A lysine projects from a helix of the target, DNA primase from Pseudomonadota, and in the starting antibody Fv it is met by aspartates from both VH and VL. Structures are computed rather than measured, as is every verdict on whether a change strengthens, weakens or maintains binding.

Target: MNKSVNRFKSGFNAALLPSAAQYYRKQGLILKGGGEWKSAICPFHPDTKPSLRLRLDSGSFKCMACGAHGGDIVAFHMKRYNLDFVSAVKELGAWRHG

Starting Fv: VH: QVQLVQSGAEVKKPGASVKVSCKASGYTRILRGISWVRQAPGQGLEWMGVIYNPRQIRYAQKLQGRVTMTTDTSTSTAYMELRSLRSDDTAVYYCARSFIYDMDVWGQGTTVTVSS VL: DIQMTQSPSSLSASVGDRVTITCRASEDIENELSWYQQKPGKAPKLLIYAASKLKTGVPSRFSGSGSGTDFTLTISSLQPEDFATYYCQQDYELLTFGQGTKLEIK

The predicted pose of the binder on its target:
């Protein structure tokens, strides 16, 4: 509901995002499985099983235990660290400065 | 402009320990994926380890058992402690953020001299 | 550990020259290779990540290429400020640096 986060403003450049695989390795996640969907221990709740599912092409994720989910690594980063969109994309190096 | 600020130079004797601090400020205040890298005089860069969070720390095999990396999120400060110092530990010690890209933000370096 | 071997260890060049530095990994590291520049008394500076992607603010005369085990840093027209030591670095498994290449003026 927070419309003040403008995902379409000219500062954001998706081409500057790291790959999903590079990003998830830097989050300390150990990725298991041979397909496009990988499994990992979920960082969003106390987890002892690899209940988080990730797509390495899109960065899409869903935890089958706690329900945390999102469509890309920006969503993951925002939820993981409680950041608004602009802060998250700046940390990810995807904010082009004028 | 330096966004990771390290503690000052140290002179130590063999067998002692040293603890170097690395304070994040401004845009880099959030401590995610802090690596420590050292450089002996006239030598190349040597990665020492990385701390992602208190439960995810990885050390270079050569230093396993002698090094401890910690963070204090309340002060946005990372620490590296190297124990049982030897003369070949004389080096400049850097902290660097390796959070998204490989080490894109570096501290200014801390000179540690180990002499008998 | 994955070992990174740079070549040459040092080289002399003149302003305007095209310079090539190579880096070889002991194992396939895909494109997880970065290049750094370090000037005396200063911290290293990231130039290139993911083998070929130029970090924002780095001059376009710098370029990187390669994948797998063999990687190259090229400076297309050397400038006075480019005399420095260059390091490659992998982070495919843990993290290791090459031994460095010192680029000296003439």
């Amino acid at each position: 509901m927070n419309k003040s986060v403008n995902r379409f403003k000219s500062g954001f450049n998706a081409a500057l995002l790291p790959s999903a695989a590079q990003y998830y390795r830097k989050q300390g996640l150990i990725l298991k499985g041979g397909g496009e969907w990988k499994s990992a221990i979920c960082p969003f709740h106390p987890d002892t099983k690899p209940s988080l599912r990730l797509r390495l092409d899109s960065g899409s994720f869903k935890c089958m235990a706690c329900g945390a989910h999102g469509g890309d690594i920006v969503a993951f980063h925002m939820k993981r660290y409680n950041l608004d969109f602009v802060s998250a994309v700046k940390e990810l190096g995807a904010w082009r400065h004028g | 402009q330096v966004q990771l600020v390290q503690s000052g130079a140290e002179v130590k004797k063999p067998g002692a320990s040293v603890k170097v601090s690395c304070k994040a400020s401004g845009y880099t205040r959030i401590l995610r994926g802090i690596s420590w890298v050292r450089q002996a005089p006239g030598q190349g860069l040597e990665w020492m380890g990385v701390i992602y969070n208190p439960r995810q720390i990885r050390y270079a095999q050569k230093l396993q058992g002698r090094v401890t990396m910690t963070t204090d999120t309340s002060t946005s400060t990372a620490y590296m402690e190297l124990r049982s110092l030897r003369s070949d530990d004389t080096a400049v010690y850097y902290c660097a953020r390796s959070f998204i890209y490989d080490m894109d933000v570096w501290g200014q370096g801390t000179t540690v001299t180990v002499s008998s | 550990d994955i070992q990174m071997t740079q070549s040459p260890s040092s080289l002399s060049a003149s302003v305007g020259d095209r310079v090539t530095i190579t880096c070889r990994a002991s194992e396939d590291i895909e494109n997880e290779l970065s290049w750094y520049q370090q000037k005396p008394g200063k911290a290293p500076k990231l130039l290139i990540y993911a083998a070929s992607k130029l970090k924002t603010g780095v001059p376009s005369r710098f370029s990187g290429s390669g994948s797998g085990t063999d990687f190259t840093l090229t400076i297309s027209s050397l400038q006075p400020e480019d005399f420095a030591t260059y390091y490659c670095q992998q982070d495919y498994e843990l993290l290791t640096f090459g031994q460095g290449t010192k680029l000296e003026i003439k």

Numbering is sequential along each chain. Antibody residues are marked VH or VL; the rest, including that lysine, Lys26, are the target's. Each round modifies the current lead, the best design so far.

Round 1 changes VH Tyr27 to His and VH Arg32 to Trp. The tyrosine hydrogen-bonds to the backbone of Lys90 and Glu91, while the arginine lies against Tyr81 and forms a salt bridge with Glu91. The variant is a poorer predicted binder and is dropped. It has no reliable pose, though losing the charge pair is a plausible cost.

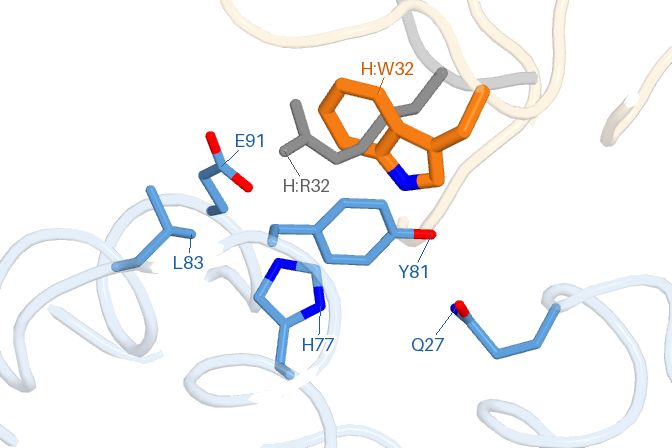
VH Arg32 to Trp near Tyr81 and Glu91, with the old side chain gray, the new one orange and target residues blue. These views use one predicted model apiece and draw its polar contacts as dashes; the description keeps to bonds found in a majority of the models.

Round 2 tries VH Gln56 to Trp and VL Glu32 to Gln, which respectively hydrogen-bond to the Gly28 backbone and pair with Arg25. The predicted effect is negative, so the starting design stays. The pose is again uncertain, but a neutral amide cannot preserve a salt bridge.

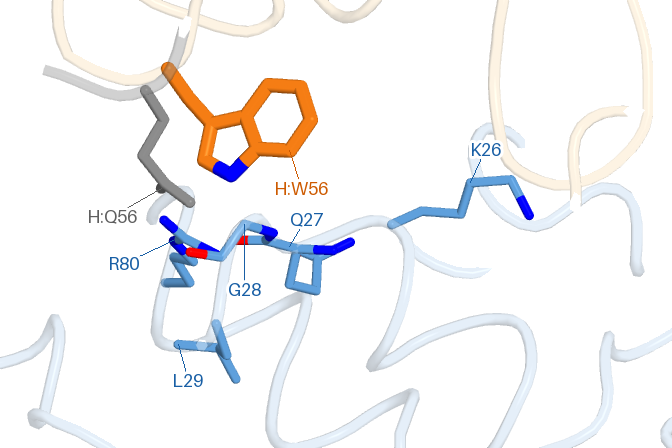
VH Gln56 to Trp near Gly28 and Leu29.

Round 3 combines VH Tyr101 to Trp, where the tyrosine grazes Gln22, with VL Glu32 to Asp, at Arg25's partner. This is predicted to boost binding and becomes the current lead. The indole rests against Pro18 and hydrogen-bonds to the Leu92 backbone, while the shorter acid engages Gln22, Arg25 and Lys26. Either could account for the gain.

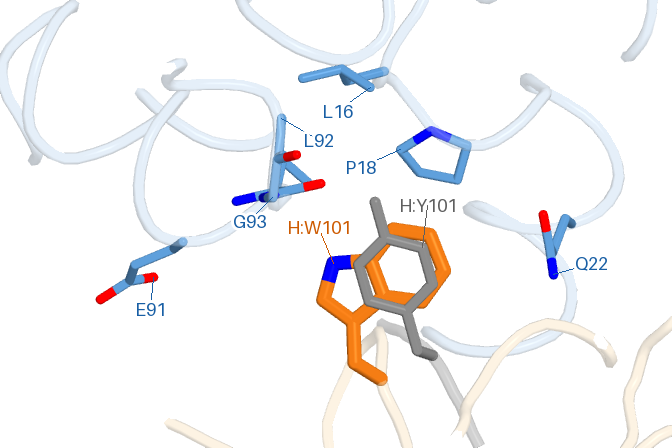
VH Tyr101 to Trp among Pro18, Gln22 and Leu92.

In round 4, the replacements are VH Gly33 to Asp, previously without lasting contact, and VH Ile100 to Val, against Tyr23 and Leu92. The result is a better predicted binder and is kept. Valine retains both neighbors, the aspartate brushes Tyr81, and VH Trp101 now also meets Gln22 and Lys26, perhaps because the loop sits more snugly.

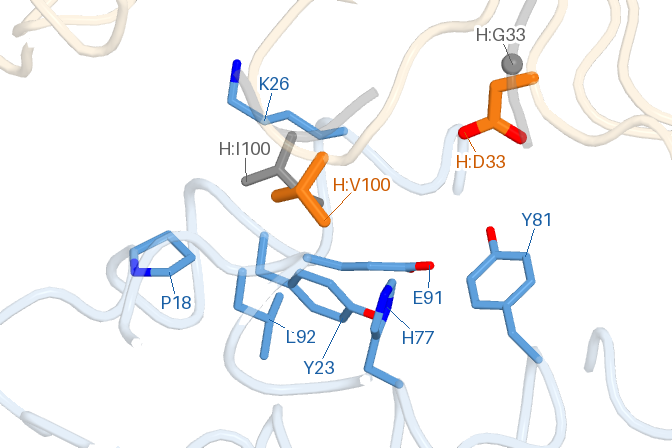
VH Ile100 to Val and VH Gly33 to Asp, with Tyr23, Tyr81 and Leu92.

Round 5 changes VL Asp32 to Asn and VL Asp91 to Phe. Both acids pair with Lys26, and the first also binds Gln22 and Arg25. The variant is expected to be a weaker binder and is discarded. Asparagine hydrogen-bonds to Lys26 and phenylalanine leans on it, but neither offsets its charge, the likely problem.

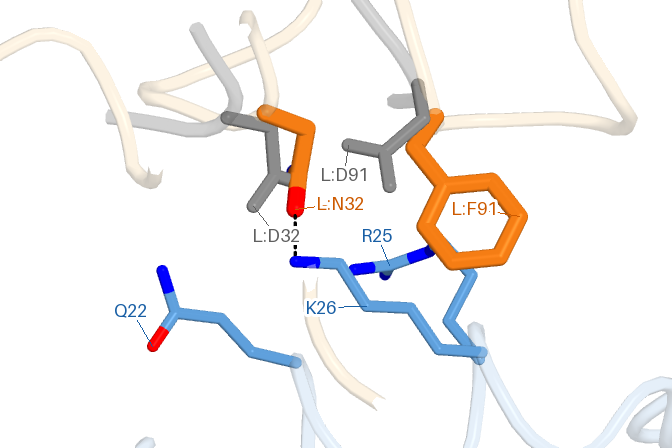
VL Asp32 to Asn and VL Asp91 to Phe beside Arg25 and Lys26.

Round 6 takes VH Trp101 to Glu, at the ring touching Pro18, Gln22, Lys26 and Leu92, and VL Tyr49 to Asp, which skims Gly93. The pair is predicted to diminish binding and is dropped. The glutamate makes only glancing contacts and the aspartate none that last. Acid probably suits this partly nonpolar patch near Glu91 poorly.

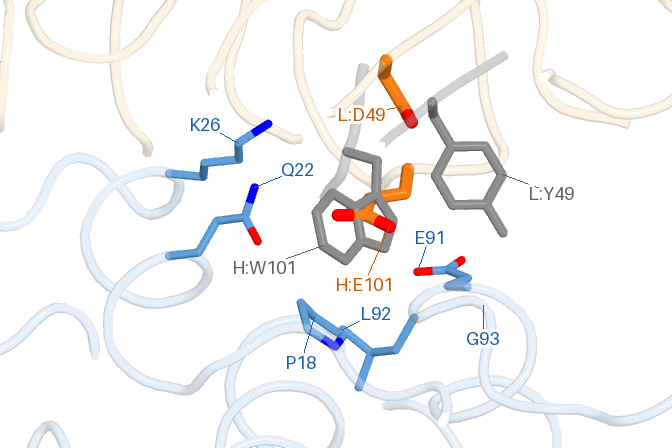
VH Trp101 to Glu and VL Tyr49 to Asp near Pro18, Leu92 and Gly93.

Round 7 brings VH Ser98 to Tyr, at a position out of steady contact, and VL Lys53 to Arg, where the lysine hydrogen-bonds to the Leu16 backbone. The predicted effect is positive, and both carry forward. Arginine keeps that bond and lies along Leu16, while tyrosine just reaches Lys26. New backbone hydrogen bonds, from VH Asn53 to Arg80 and VH Val100 to Lys26, may also help.

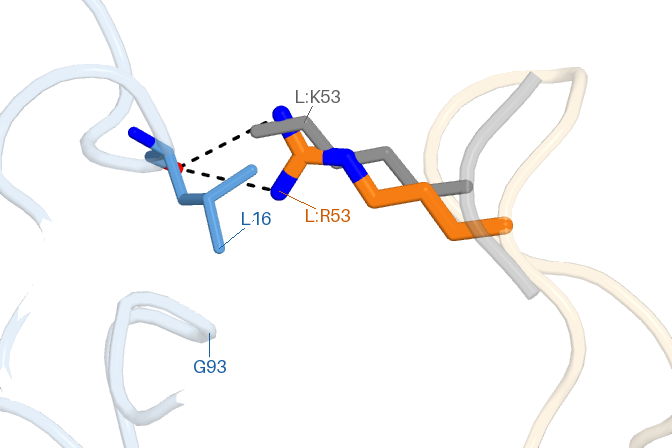
VL Lys53 to Arg beside Leu16 and Gly93.

Round 8 changes VH Arg32 to Val, VH Trp101 to Gln and VL Asp32 to Tyr. The old residues engage, respectively, Tyr81 and Glu91; Pro18, Gln22 and Leu92; and Gln22, Arg25 and Lys26. This is a far poorer predicted binder and is rejected. Valine still touches Tyr81 and tyrosine meets Arg25 and Lys26, but their predecessors' salt bridges vanish and glutamine finds no steady partner. The losses probably compound.

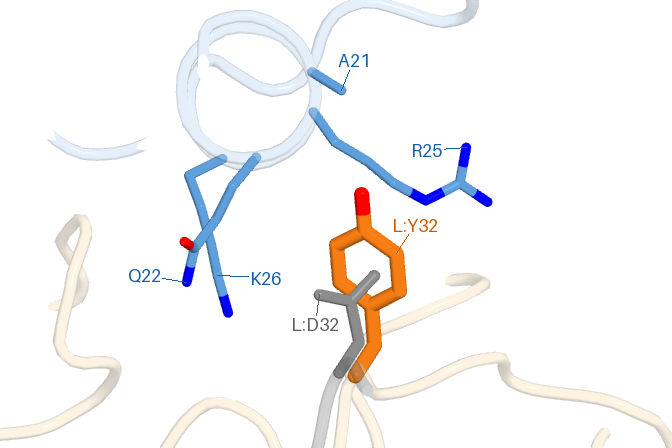
VL Asp32 to Tyr near Arg25 and Lys26, with the old binder overlaid on the new pose.

Round 9 tests VH Tyr52 to Arg, VH Pro54 to Ser and VH Phe99 to Ile. The tyrosine covers Gln27 and Gly28, the proline touches Pro43, and the phenylalanine contacts Glu91. Expected to be a stronger binder, this becomes the current lead. Isoleucine stays against Glu91 and serine leaves Pro43. Arginine hydrogen-bonds to the Lys26 backbone, a possible source of the gain.

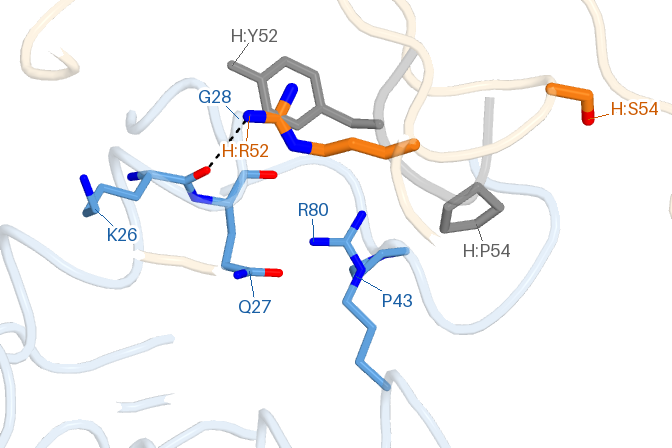
VH Tyr52 to Arg and VH Pro54 to Ser, with Lys26, Gln27 and Pro43.

Round 10 makes VH Arg52 to Tyr, VH Arg55 to Tyr and VH Tyr98 to Arg. The first and third hydrogen-bond to the Lys26 backbone; the second skims the Pro43 loop. Predicted binding is essentially unchanged, so the current lead stands. VH Tyr52 covers Gln27 and Gly28, and VH Tyr55 meets His45 and Pro46. VH Arg98 keeps the backbone bond but brings positive charge near Lys26, possibly cancelling any benefit.

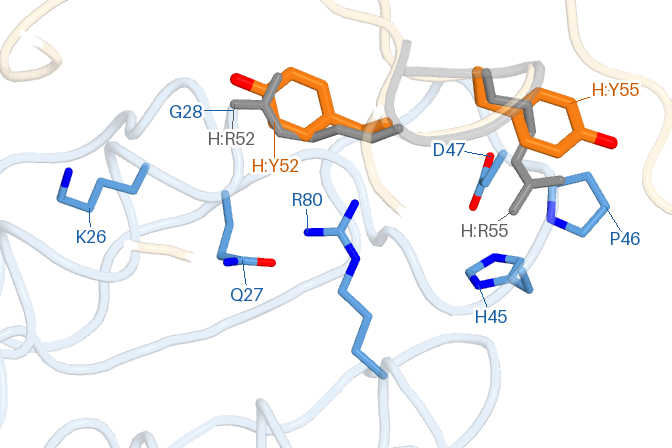
VH Arg55 to Tyr and VH Arg52 to Tyr near His45, Pro46 and Gln27.

Round 11 joins VH Arg52 to Tyr, at the residue touching Lys26 and Gln27, with VH Thr28 to Gly, out of contact, and VH Asn53 to Thr, which grazes Arg80. The predicted effect is positive, and all are retained. Tyrosine now hydrogen-bonds to the backbone of Lys26 and Gly28, and threonine to Arg80, while glycine stays clear. Since the same tyrosine came with no net gain in round 10, its surroundings probably matter.

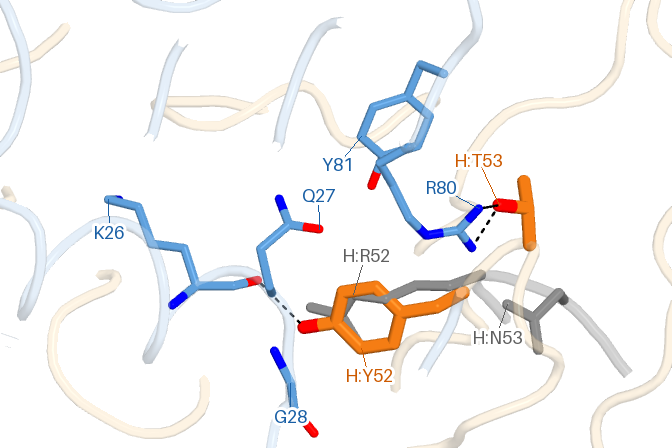
VH Arg52 to Tyr and VH Asn53 to Thr, with Lys26, Gly28 and Arg80.

Round 12 changes VH Asp33 to Trp, where the acid now hydrogen-bonds to Tyr81, and VH Tyr52 to Gln, at the ring spanning Lys26 to Gly28. This is predicted to diminish binding sharply and is discarded. Tryptophan lands on Lys26 and Gln27, while glutamine turns to Arg80 and Tyr81. VH Tyr98 and VH Val100 also lose contacts, suggesting the added bulk unsettles the center.

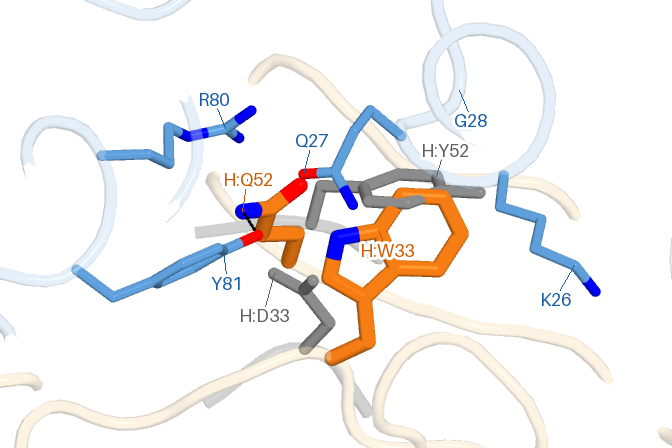
VH Tyr52 to Gln and VH Asp33 to Trp among Lys26, Gln27 and Tyr81.

Round 13 tries VH Arg32 to Phe, VH Tyr98 to Arg and VL Arg53 to Pro. These positions contact, respectively, Tyr81 and Glu91, the Lys26 backbone, and Leu16 and Gly93. The variant is a poorer predicted binder and is dropped. Phenylalanine only brushes Tyr81, arginine keeps the backbone bond beside a like charge, and proline loses contact. The missing Glu91 salt bridge is again a suspect.

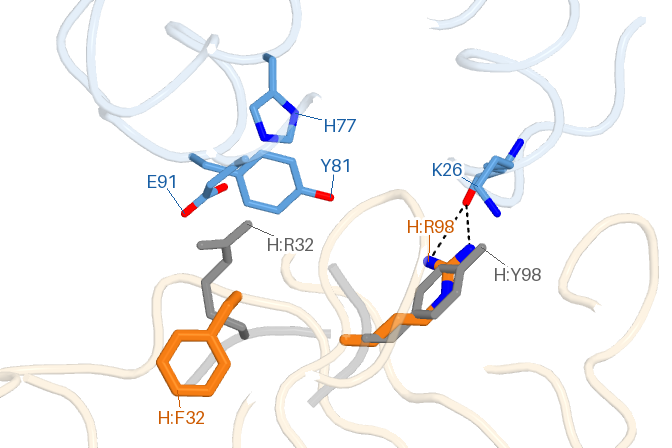
VH Arg32 to Phe and VH Tyr98 to Arg, with Lys26, Tyr81 and Glu91.

Round 14 pairs VH Tyr52 to Phe, removing the hydroxyl from a residue bonded to Lys26 and Gly28, with VL Lys55 to Gln, out of contact. The predicted effect is neutral, leaving the current lead in place. Phenylalanine covers Lys26, Gln27 and Gly28 without hydrogen bonds, and glutamine stays clear, so surface coverage seems to suffice here.

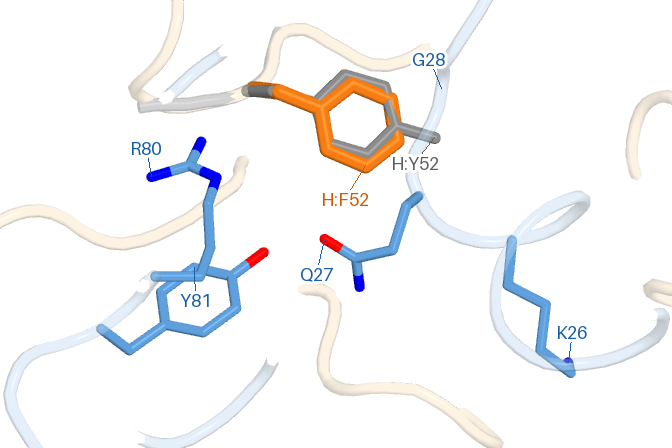
VH Tyr52 to Phe beside Lys26, Gln27 and Gly28.

Round 15 takes that same VH Tyr52 to Ala, and VH Arg58 to Asn, where the arginine grazes Gly28. The result is expected to be a much weaker binder and is rejected. Alanine merely skims Arg80, asparagine loses contact, and VH Asp33 and VH Tyr98 let go of Tyr81 and Lys26. The large side chain probably supported its neighbors too.

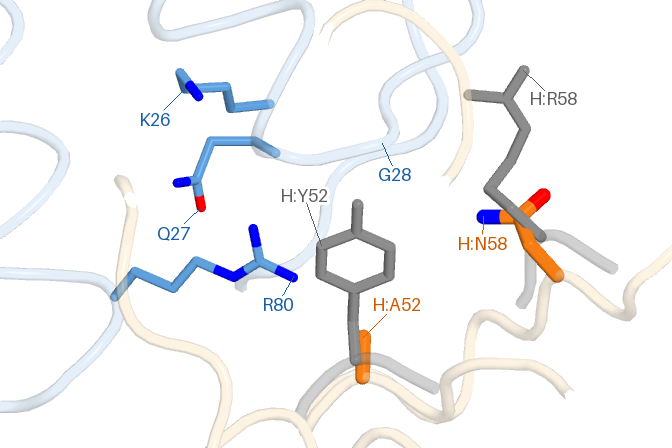
VH Tyr52 to Ala and VH Arg58 to Asn near Gln27, Gly28 and Arg80.

Round 16 changes VL Arg53 to Val, at the residue hydrogen-bonded to Leu16 and Gly93, and VL Thr56 to Ser, which brushes His97. Predicted binding holds about level, and the current lead stays. Neither new residue makes steady contact, although VL Tyr49 settles against Gly93. This edge appears dispensable or easily compensated.

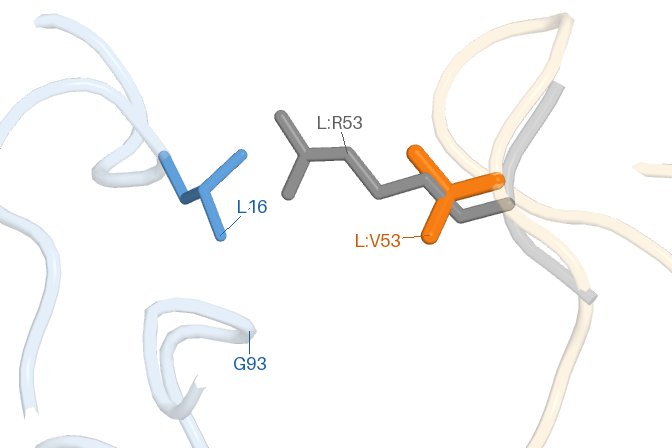
VL Arg53 to Val near Leu16 and Gly93.

The best design is the one from round 11, a far better predicted binder than the start, with a confidently modelled interface.

Its sequence: VH: QVQLVQSGAEVKKPGASVKVSCKASGYGRILRDISWVRQAPGQGLEWMGVIYTSRQIRYAQKLQGRVTMTTDTSTSTAYMELRSLRSDDTAVYYCARYIVWDMDVWGQGTTVTVSS VL: DIQMTQSPSSLSASVGDRVTITCRASEDIENDLSWYQQKPGKAPKLLIYAASRLKTGVPSRFSGSGSGTDFTLTISSLQPEDFATYYCQQDYELLTFGQGTKLEIK

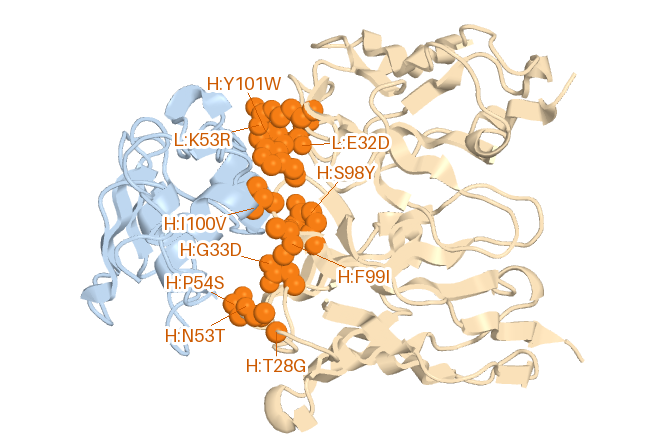
The whole final complex, with the target pale blue, the binder pale orange and side chains that differ from the start as orange spheres.

Because replacements came in groups, individual credit remains an inference. The predictions favor aspartates at VL 32 and VL 91 facing Lys26, and arginine at VH 32 facing Glu91. They favor tryptophan at VH 101 against Pro18, beside a compact hydrophobic residue at VH 100 for Tyr23 and Leu92. VH 52 suits a large side chain over Gln27, with tyrosine, phenylalanine and arginine all workable. Small polar residues at VH 33 and VH 53 meet Tyr81 and Arg80, and tyrosine at VH 98 reaches the Lys26 backbone, while VL 53 appears more forgiving. The predictions argue against neutralizing the salt bridges, putting glutamate or glutamine at VH 101, shrinking VH 52 to glutamine or alanine, and crowding VH 33 with tryptophan.